Fitting a nanobody to a polar face of a DUF86 protein

A surface rich in arginine, asparagine and acidic residues poses a chemical problem: water already satisfies these groups, so a binder must replace the hydrogen bonds it displaces while finding enough nonpolar surface to bury. The target here, a DUF86 domain-containing protein from Pseudomonadota, presents such a surface on its helices and an adjoining loop. All structures and binding changes described are computed predictions, not measurements.

Target sequence: MNESRLSDYLEHIYQAAVDAGNFVDGLDKHDFLADKRTQQAVIMSFVIIGEAAAKVMDSNAEFVEQHPEVPWRNMRGMRNRIAHGYFDIDLNVVWQTVQRNIPDLVRQIGLLRGI

Starting nanobody: QVQLVESGGGLVQAGGSLRLSCAASESISRFFTMGWFRQAPGPEREFVATIIMSGDSTYYRNSVKGRFTISRDNAKNTVYLQMNNMKPEDTAVYYCAATDGLGGPKAEYFDYWGQGTQVTVSS

The two are predicted to dock like this:
């Protein structure tokens, strides 16, 4: 693809999602809750994912509608909550997201990037 | 303990309208995501609609888009599902769900669930 901002945004989501999964690899929840450095790394990955998702939504609305399996709005919402000082959400929530949503996101975006 | 209680279910003729309510025992603004799911005969709860509490962003299953609207009233600790132009295929038990996590179009992303309310659309 000669130039595609969509392709760049999808790559950013994919890599940040892969990174978030890697940061917690081998940890249980107790380990994660005790590891501030890892917590902050995962949260930064969520910011990157949400920012890139917002860019896709702003510039590629039809693509977003064609792929309802991806939680575009939820990812943007998470980034917005972090950016607006709602970050005192329970770290259990961060752990839940990296365990439940991130594996699906890696798979879903990986497929979309292969187009 | 978070409790979610649905109401407003019942029998409606095809083409009719119904509004479901989901009353929460705590402020609904504490949740990151709330949503509605439904279960017809079969094993899975089907995604219907979700609302992101930050900024009121909404998302719908394609088959209900344009017919159903999710909304909220923070003062009443209530989330609504307005269902218009109902079809027999909308017949199901409707569940309210909430999570502090990211949420999304899968039931497994939600932590808190109501007991459900039956909606039946007669032909």
């Amino acid at each position: 693809m000669n130039e595609s901002r969509l392709s760049d945004y999808l790559e950013h989501i994919y890599q940040a999602a892969v990174d978030a999964g890697n940061f917690v690899d081998g940890l249980d929840k107790h380990d994660f809750l005790a590891d501030k450095r890892t917590q902050q790394a995962v949260i930064m990955s969520f910011v990157i994912i949400g920012e890139a998702a917002a860019k896709v939504m702003d510039s590629n609305a039809e693509f977003v509608e064609q792929h309802p399996e991806v939680p575009w709005r939820n990812m943007r919402g998470m980034r917005n909550r972090i950016a607006h000082g709602y970050f005192d959400i329970d770290l259990n929530v961060v752990w839940q997201t990296v365990q439940r949503n991130i594996p699906d996101l890696v798979r879903q975006i990986g497929l979309l990037r292969g187009i | 303990q978070v409790q979610l209680v649905e109401s407003g279910g019942g029998l409606v003729q095809a083409g009719g309208s119904l509004r479901l309510s989901c009353a929460a025992s705590e402020s609904i603004s504490r949740f990151f995501t709330m949503g509605w799911f439904r279960q017809a005969p079969g094993p899975e709860r089907e995604f219907v609609a979700t609302i992101i509490m930050s900024g009121d962003s909404t998302y719908y299953r394609n088959s209900v888009k344009g017919r159903f609207t999710i909304s909220r009233d923070n003062a009443k600790n209530t989330v609504y599902l307005q269902m218009n132009n109902m079809k027999p295929e909308d017949t199901a038990v409707y569940y309210c769900a909430a999570t502090d996590g990211l949420g999304g179009p899968k039931a497994e992303y939600f932590d808190y669930w109501g007991q459900g309310t039956q909606v039946t659309v007669s032909s």

Residues are numbered sequentially along each chain, without an antibody numbering scheme. The binder's CDR1 lies against target G77, M78 and R81, its CDR2 near target R73 and N74, and its CDR3 reaches from target N74 to D104. Each variant is compared with the parent, the best design so far.

With the parent as the baseline, F32L in CDR1 lowers predicted affinity. The binder's phenylalanine lies against target G77, M78 and R81, and the leucine variant cannot be placed reliably. In this background, the smaller side chain may leave that patch poorly covered.

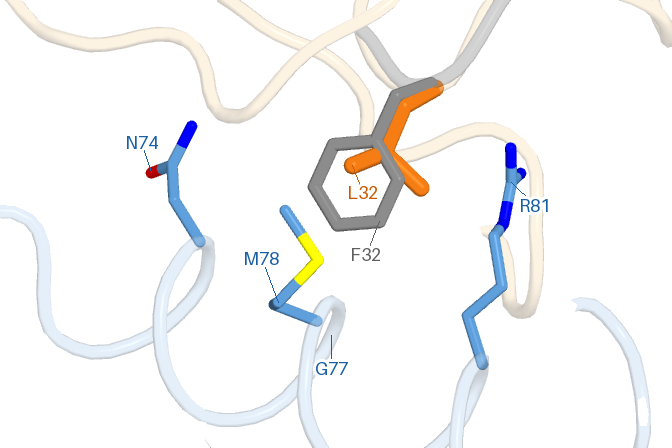
F32L laid onto the parent's pose near target N74, G77, M78 and R81, with the old side chain gray, the new one orange and target residues blue. Throughout, dashed lines are the polar contacts of just the one model drawn; only those that persist from model to model count as bonds in the text.

The F32Y form of the binder is predicted to grip the target less tightly. Tyrosine keeps the ring but adds a hydroxyl, which may be costly to bury beside target M78. Its pose is too uncertain to confirm this.

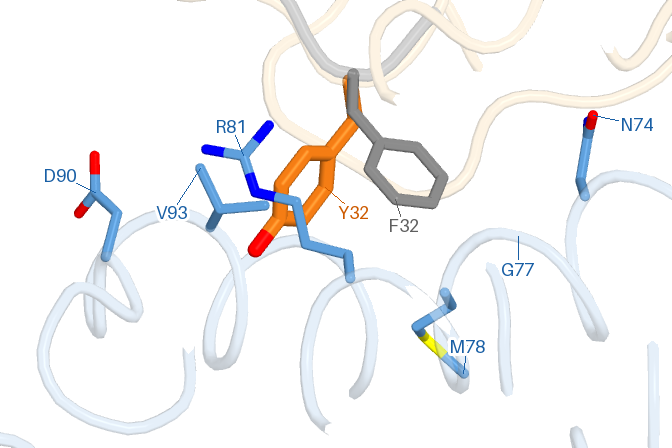
F32Y with target G77, M78, R81 and V93.

With L102N in CDR3, the target is engaged far worse in the prediction. The binder's leucine nestles among target N74, M75, M78, T97 and N101, while its backbone hydrogen-bonds to N74 and T97. Asparagine is similar in size but polar, and probably suits the methionines poorly. No dependable pose emerges.

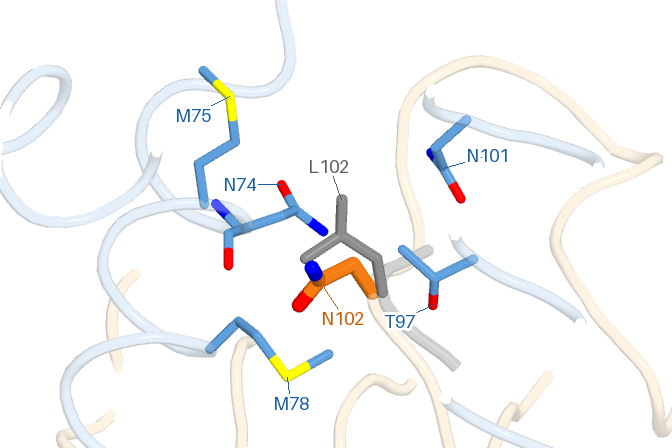
L102N laid onto the parent's pose among target N74, M75, M78, T97 and N101.

The model estimates that L102Y diminishes binding. Tyrosine offers ample nonpolar surface, but its long, rigid ring may not fit the hollow by target M75 and M78. The binder's placement is again uncertain.

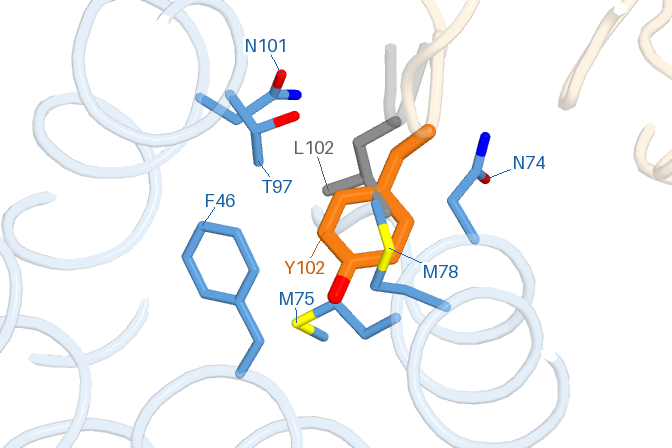
L102Y laid onto the parent's pose near target F46, M75 and M78.

With G104E in CDR3, predicted binding falls. The binder's glycine only grazes target P71 and N74, and the variant has no trustworthy pose. Glutamate could restrict the loop's backbone or bring unwelcome charge near target D104.

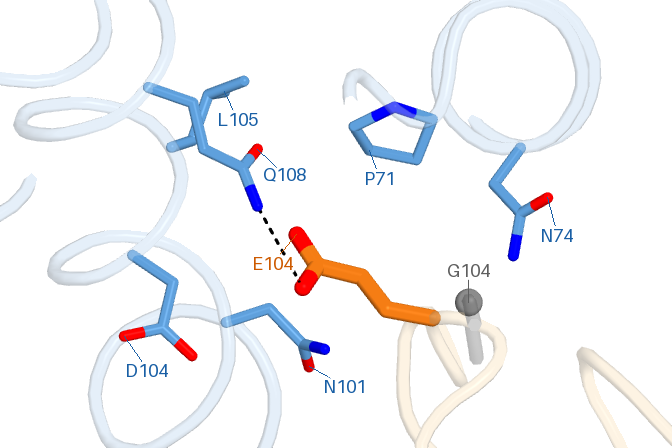
G104E with target P71, N74, N101 and D104.

According to the prediction, the T33A variant, altered in CDR1, binds far better than the parent. Both threonine and alanine merely brush target N74, so the contact changes lie elsewhere. Binder F32 now rests on target N74, S57 meets target R73, and Y59 trades its hydrogen bond to the backbone of target P68 for one to N74. Binder L102 loses its backbone bond to target T97. The smaller residue may let the neighboring loops settle around N74. T33A is carried forward.

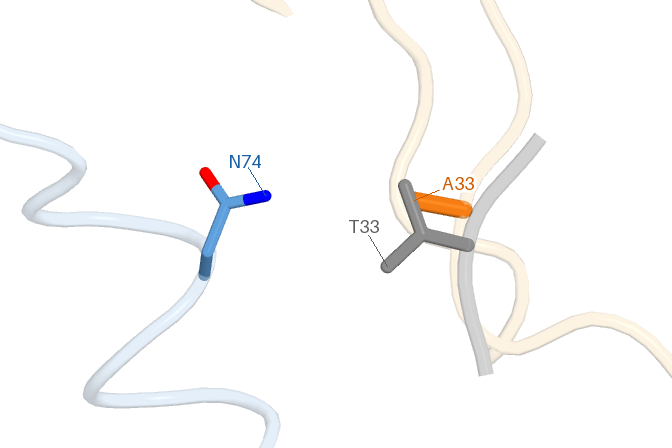
T33A beside target N74.

Against this new parent, F32L sharply lowers predicted affinity. The binder's ring now spans target N74, G77, M78 and R81, and without it no reliable pose is found. This arrangement appears to depend on the broad aromatic contact.

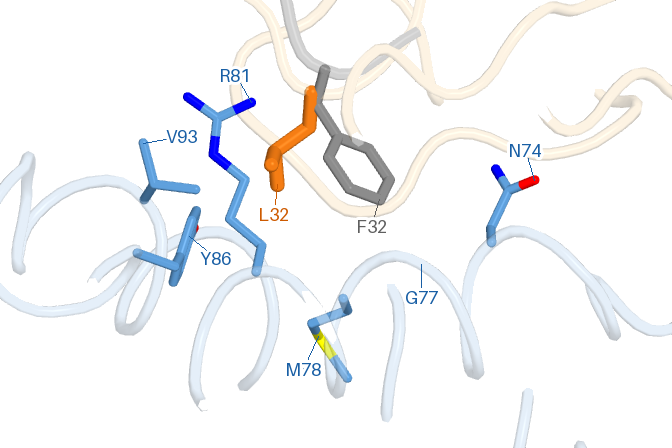
F32L with target N74, G77, M78 and R81.

The L102Y form of this parent is expected to grip far less tightly. Binder L102 still sits against target N74, M78, T97 and N101, whereas the tyrosine variant has no settled position. T33A has apparently made no room for a ring here.

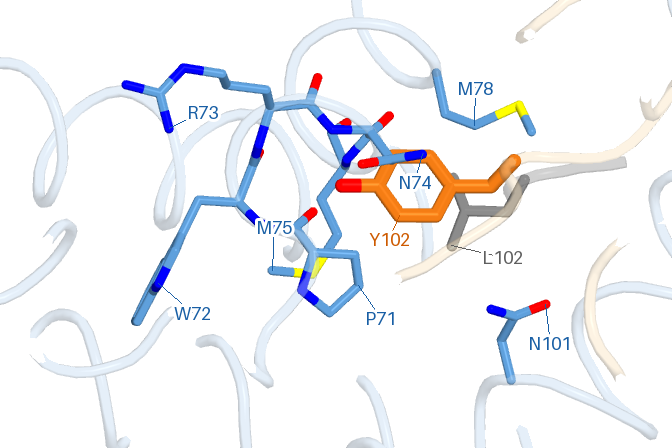
L102Y laid onto the parent's pose near target N74, M75, M78 and N101.

With D100L in CDR3, the modelled target is engaged better than by the parent. The binder's aspartate makes a backbone hydrogen bond to target R81, while leucine only skims R81 and V93. These contacts do not explain the gain, although leucine may be easier than a carboxylate to shield from water beside a valine. D100L joins T33A in the parent.

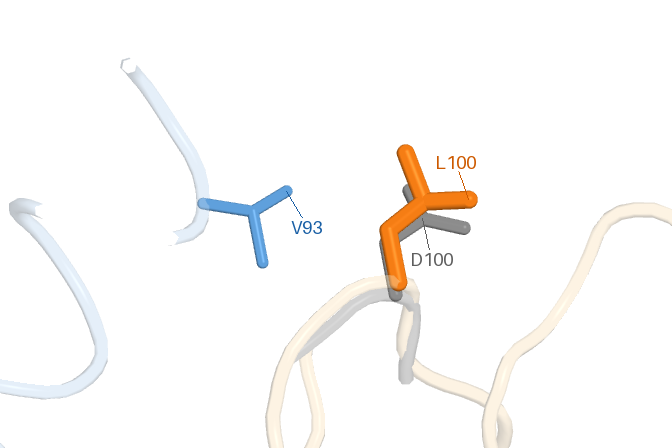
D100L beside target V93.

In this background, the model estimates that F32L boosts binding. Leucine keeps only target M78 from the ring's former patch, and binder L102 slips away from target T97, but binder S29, R30 and F31 all gain backbone hydrogen bonds to target R81. The smaller residue may let CDR1 close around the arginine. Because the previous F32L variant differs only in having D100, the benefit evidently depends on D100L, perhaps because that substitution frees R81. F32L is kept.

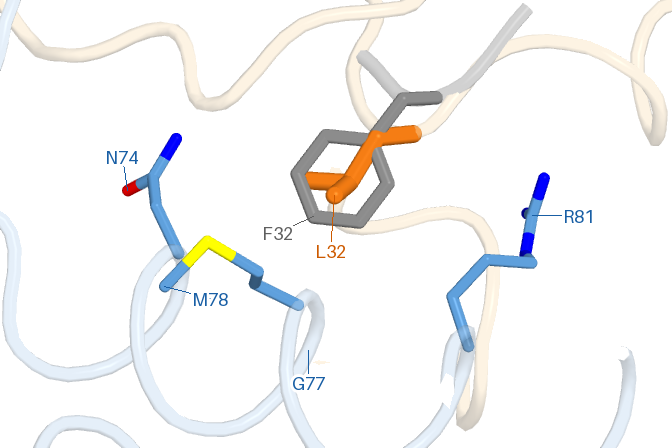
F32L with target N74, G77, M78 and R81.

With Y109G in CDR3, predicted binding falls steeply. The binder's tyrosine lies on target R100 and N101, makes a backbone hydrogen bond to R100 and also bonds to target D104, a role well suited to a flat ring with a polar tip. Glycine holds no lasting contact. Binder L32 and L102 gain some packing, but CDR2 loses contacts with target R73 and N74, suggesting that the tyrosine steadies the whole interface.

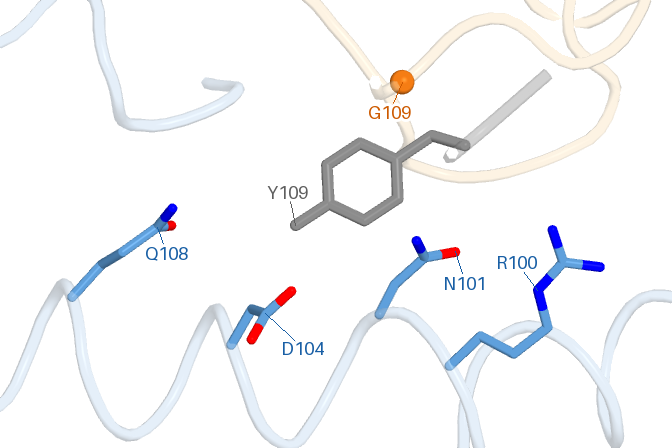
Y109G with target R100, N101 and D104.

According to the prediction, the L102I variant binds far worse than the parent. Isoleucine preserves leucine's contacts and even adds target T97, so the local contacts do not account for the loss. Farther away, binder T58 loses its backbone bond to target R73, and P105 leaves target E69. Branching nearer the backbone may shift the loop.

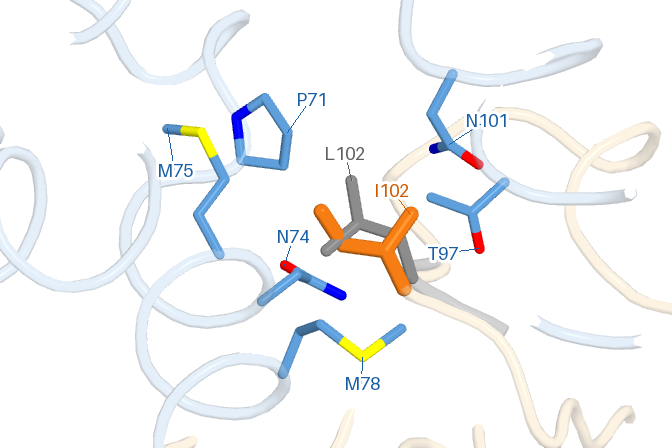
L102I among target N74, M75, M78, T97 and N101.

Relative to the parent, I52E in CDR2 greatly lowers predicted affinity. The binder's isoleucine packs against target R73 and N74, whereas glutamate lies by P71 and N74 and forms no salt bridge with the arginine. Binder L32 and Y59 find new contacts, but S57 loses its hydrogen bond to target R76, and T58 and Y59 let go of target R73. The position seems to need nonpolar packing, despite the positive charge nearby.

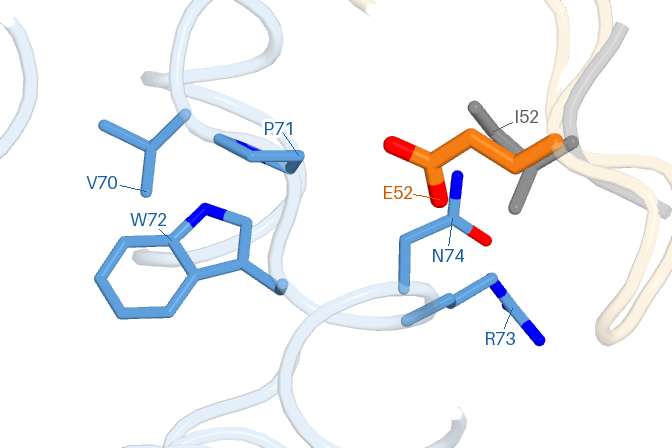
I52E near target P71, R73 and N74, with the old binder laid onto the new pose.

The D111H form, altered in CDR3, is predicted to grip far less tightly. Histidine retains the aspartate's hydrogen bond to target Q96 and adds packing on V93, but gives up the salt bridge with target R100. Binder L32 gains packing, while R30, T58 and Y59 each lose a contact. The lost charge pairing is the likeliest cause.

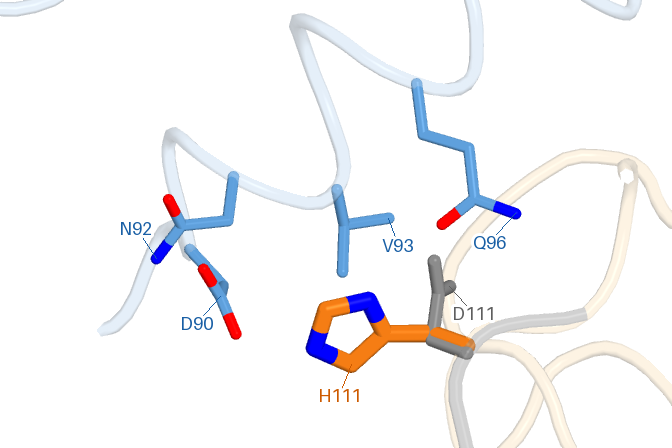
D111H near target V93 and Q96, with the old binder laid onto the new pose.

With L102H in place, the target is engaged far worse in the model, and the pose becomes uncertain. A polar ring replaces the binder's leucine against target M75 and M78. Together with the asparagine, tyrosine and isoleucine variants, this suggests that the hollow selects for both nonpolar character and shape.

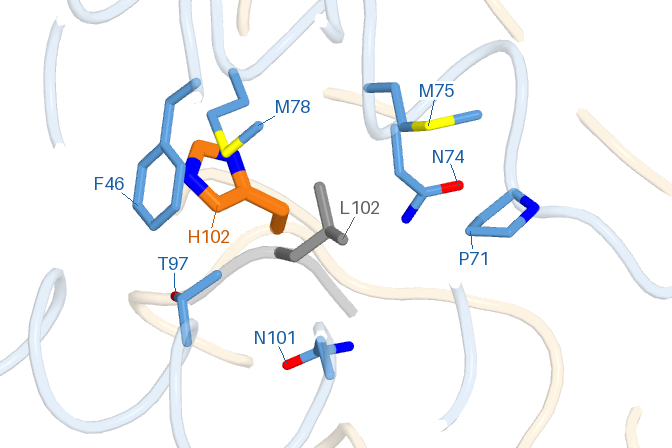
L102H laid onto the parent's pose near target N74, M75, M78 and N101.

The model estimates that S54H in CDR2 leaves binding about the same. The binder's serine lies at the fringe of target G77, N80 and R81, while histidine rests on R81. Binder L32 gains packing and L100 gains a backbone bond to target R81, but S29 and F31 lose theirs. The exchanges appear to cancel, and the parent keeps its serine.

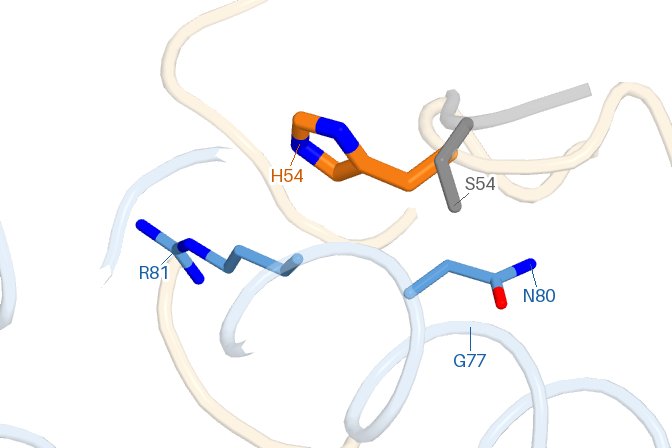
S54H with target G77, N80 and R81.

With P105Y in CDR3, predicted binding drops sharply. The binder's proline sits against target E69; tyrosine moves to P71, and binder Y59 loses both its packing and its hydrogen bond with target N74. Added bulk, or the loss of proline's rigidity, may disturb the neighboring CDR2.

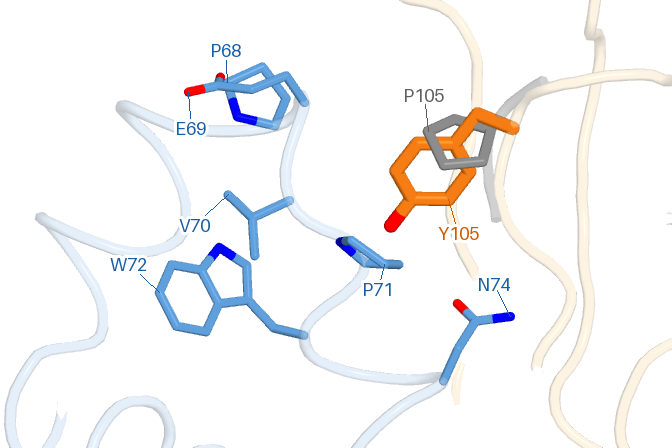
P105Y with target E69, P71 and N74.

The best design overall carries T33A, D100L and F32L. It has a confidently modelled interface and is predicted to bind far better than the starting nanobody.

Final sequence: QVQLVESGGGLVQAGGSLRLSCAASESISRFLAMGWFRQAPGPEREFVATIIMSGDSTYYRNSVKGRFTISRDNAKNTVYLQMNNMKPEDTAVYYCAATLGLGGPKAEYFDYWGQGTQVTVSS

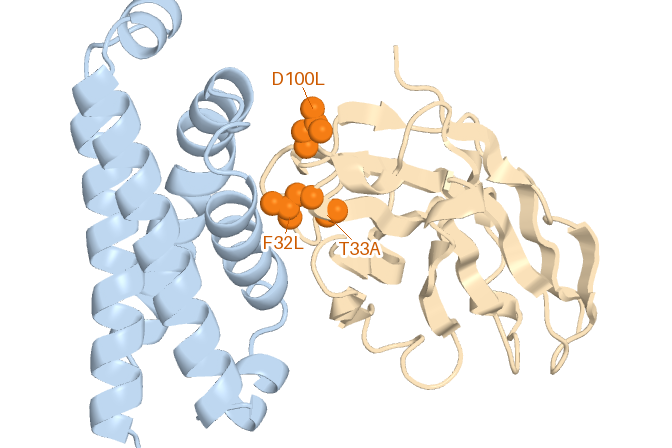
The final complex, with the target pale blue, the binder pale orange and the side chains that differ from the start as orange spheres.

The predictions favor a compact nonpolar center surrounded by well-matched polar contacts. The hollow formed by target N74, M75, M78 and N101 prefers leucine at binder position 102 to every alternative tried. Target R100 and its neighbors favor tyrosine at binder 109, which reaches target D104, and an acidic side chain at binder 111. Around target R73 and N74, the preferred arrangement has nonpolar I52, hydrogen bonds from binder S57, T58 and Y59, and a small alanine at 33. Leucine is favored at binder 100, beside target V93, and only with it present does leucine at 32 help, covering target M78 while the CDR1 backbone holds target R81.

The predictions argue against polar, aromatic or beta-branched replacements at binder 102, glutamate at 52 or 104, tyrosine at 105, and removal of the ring at 109 or the charge at 111. Added contacts alone are a poor guide, since gains in one loop often come with losses in another.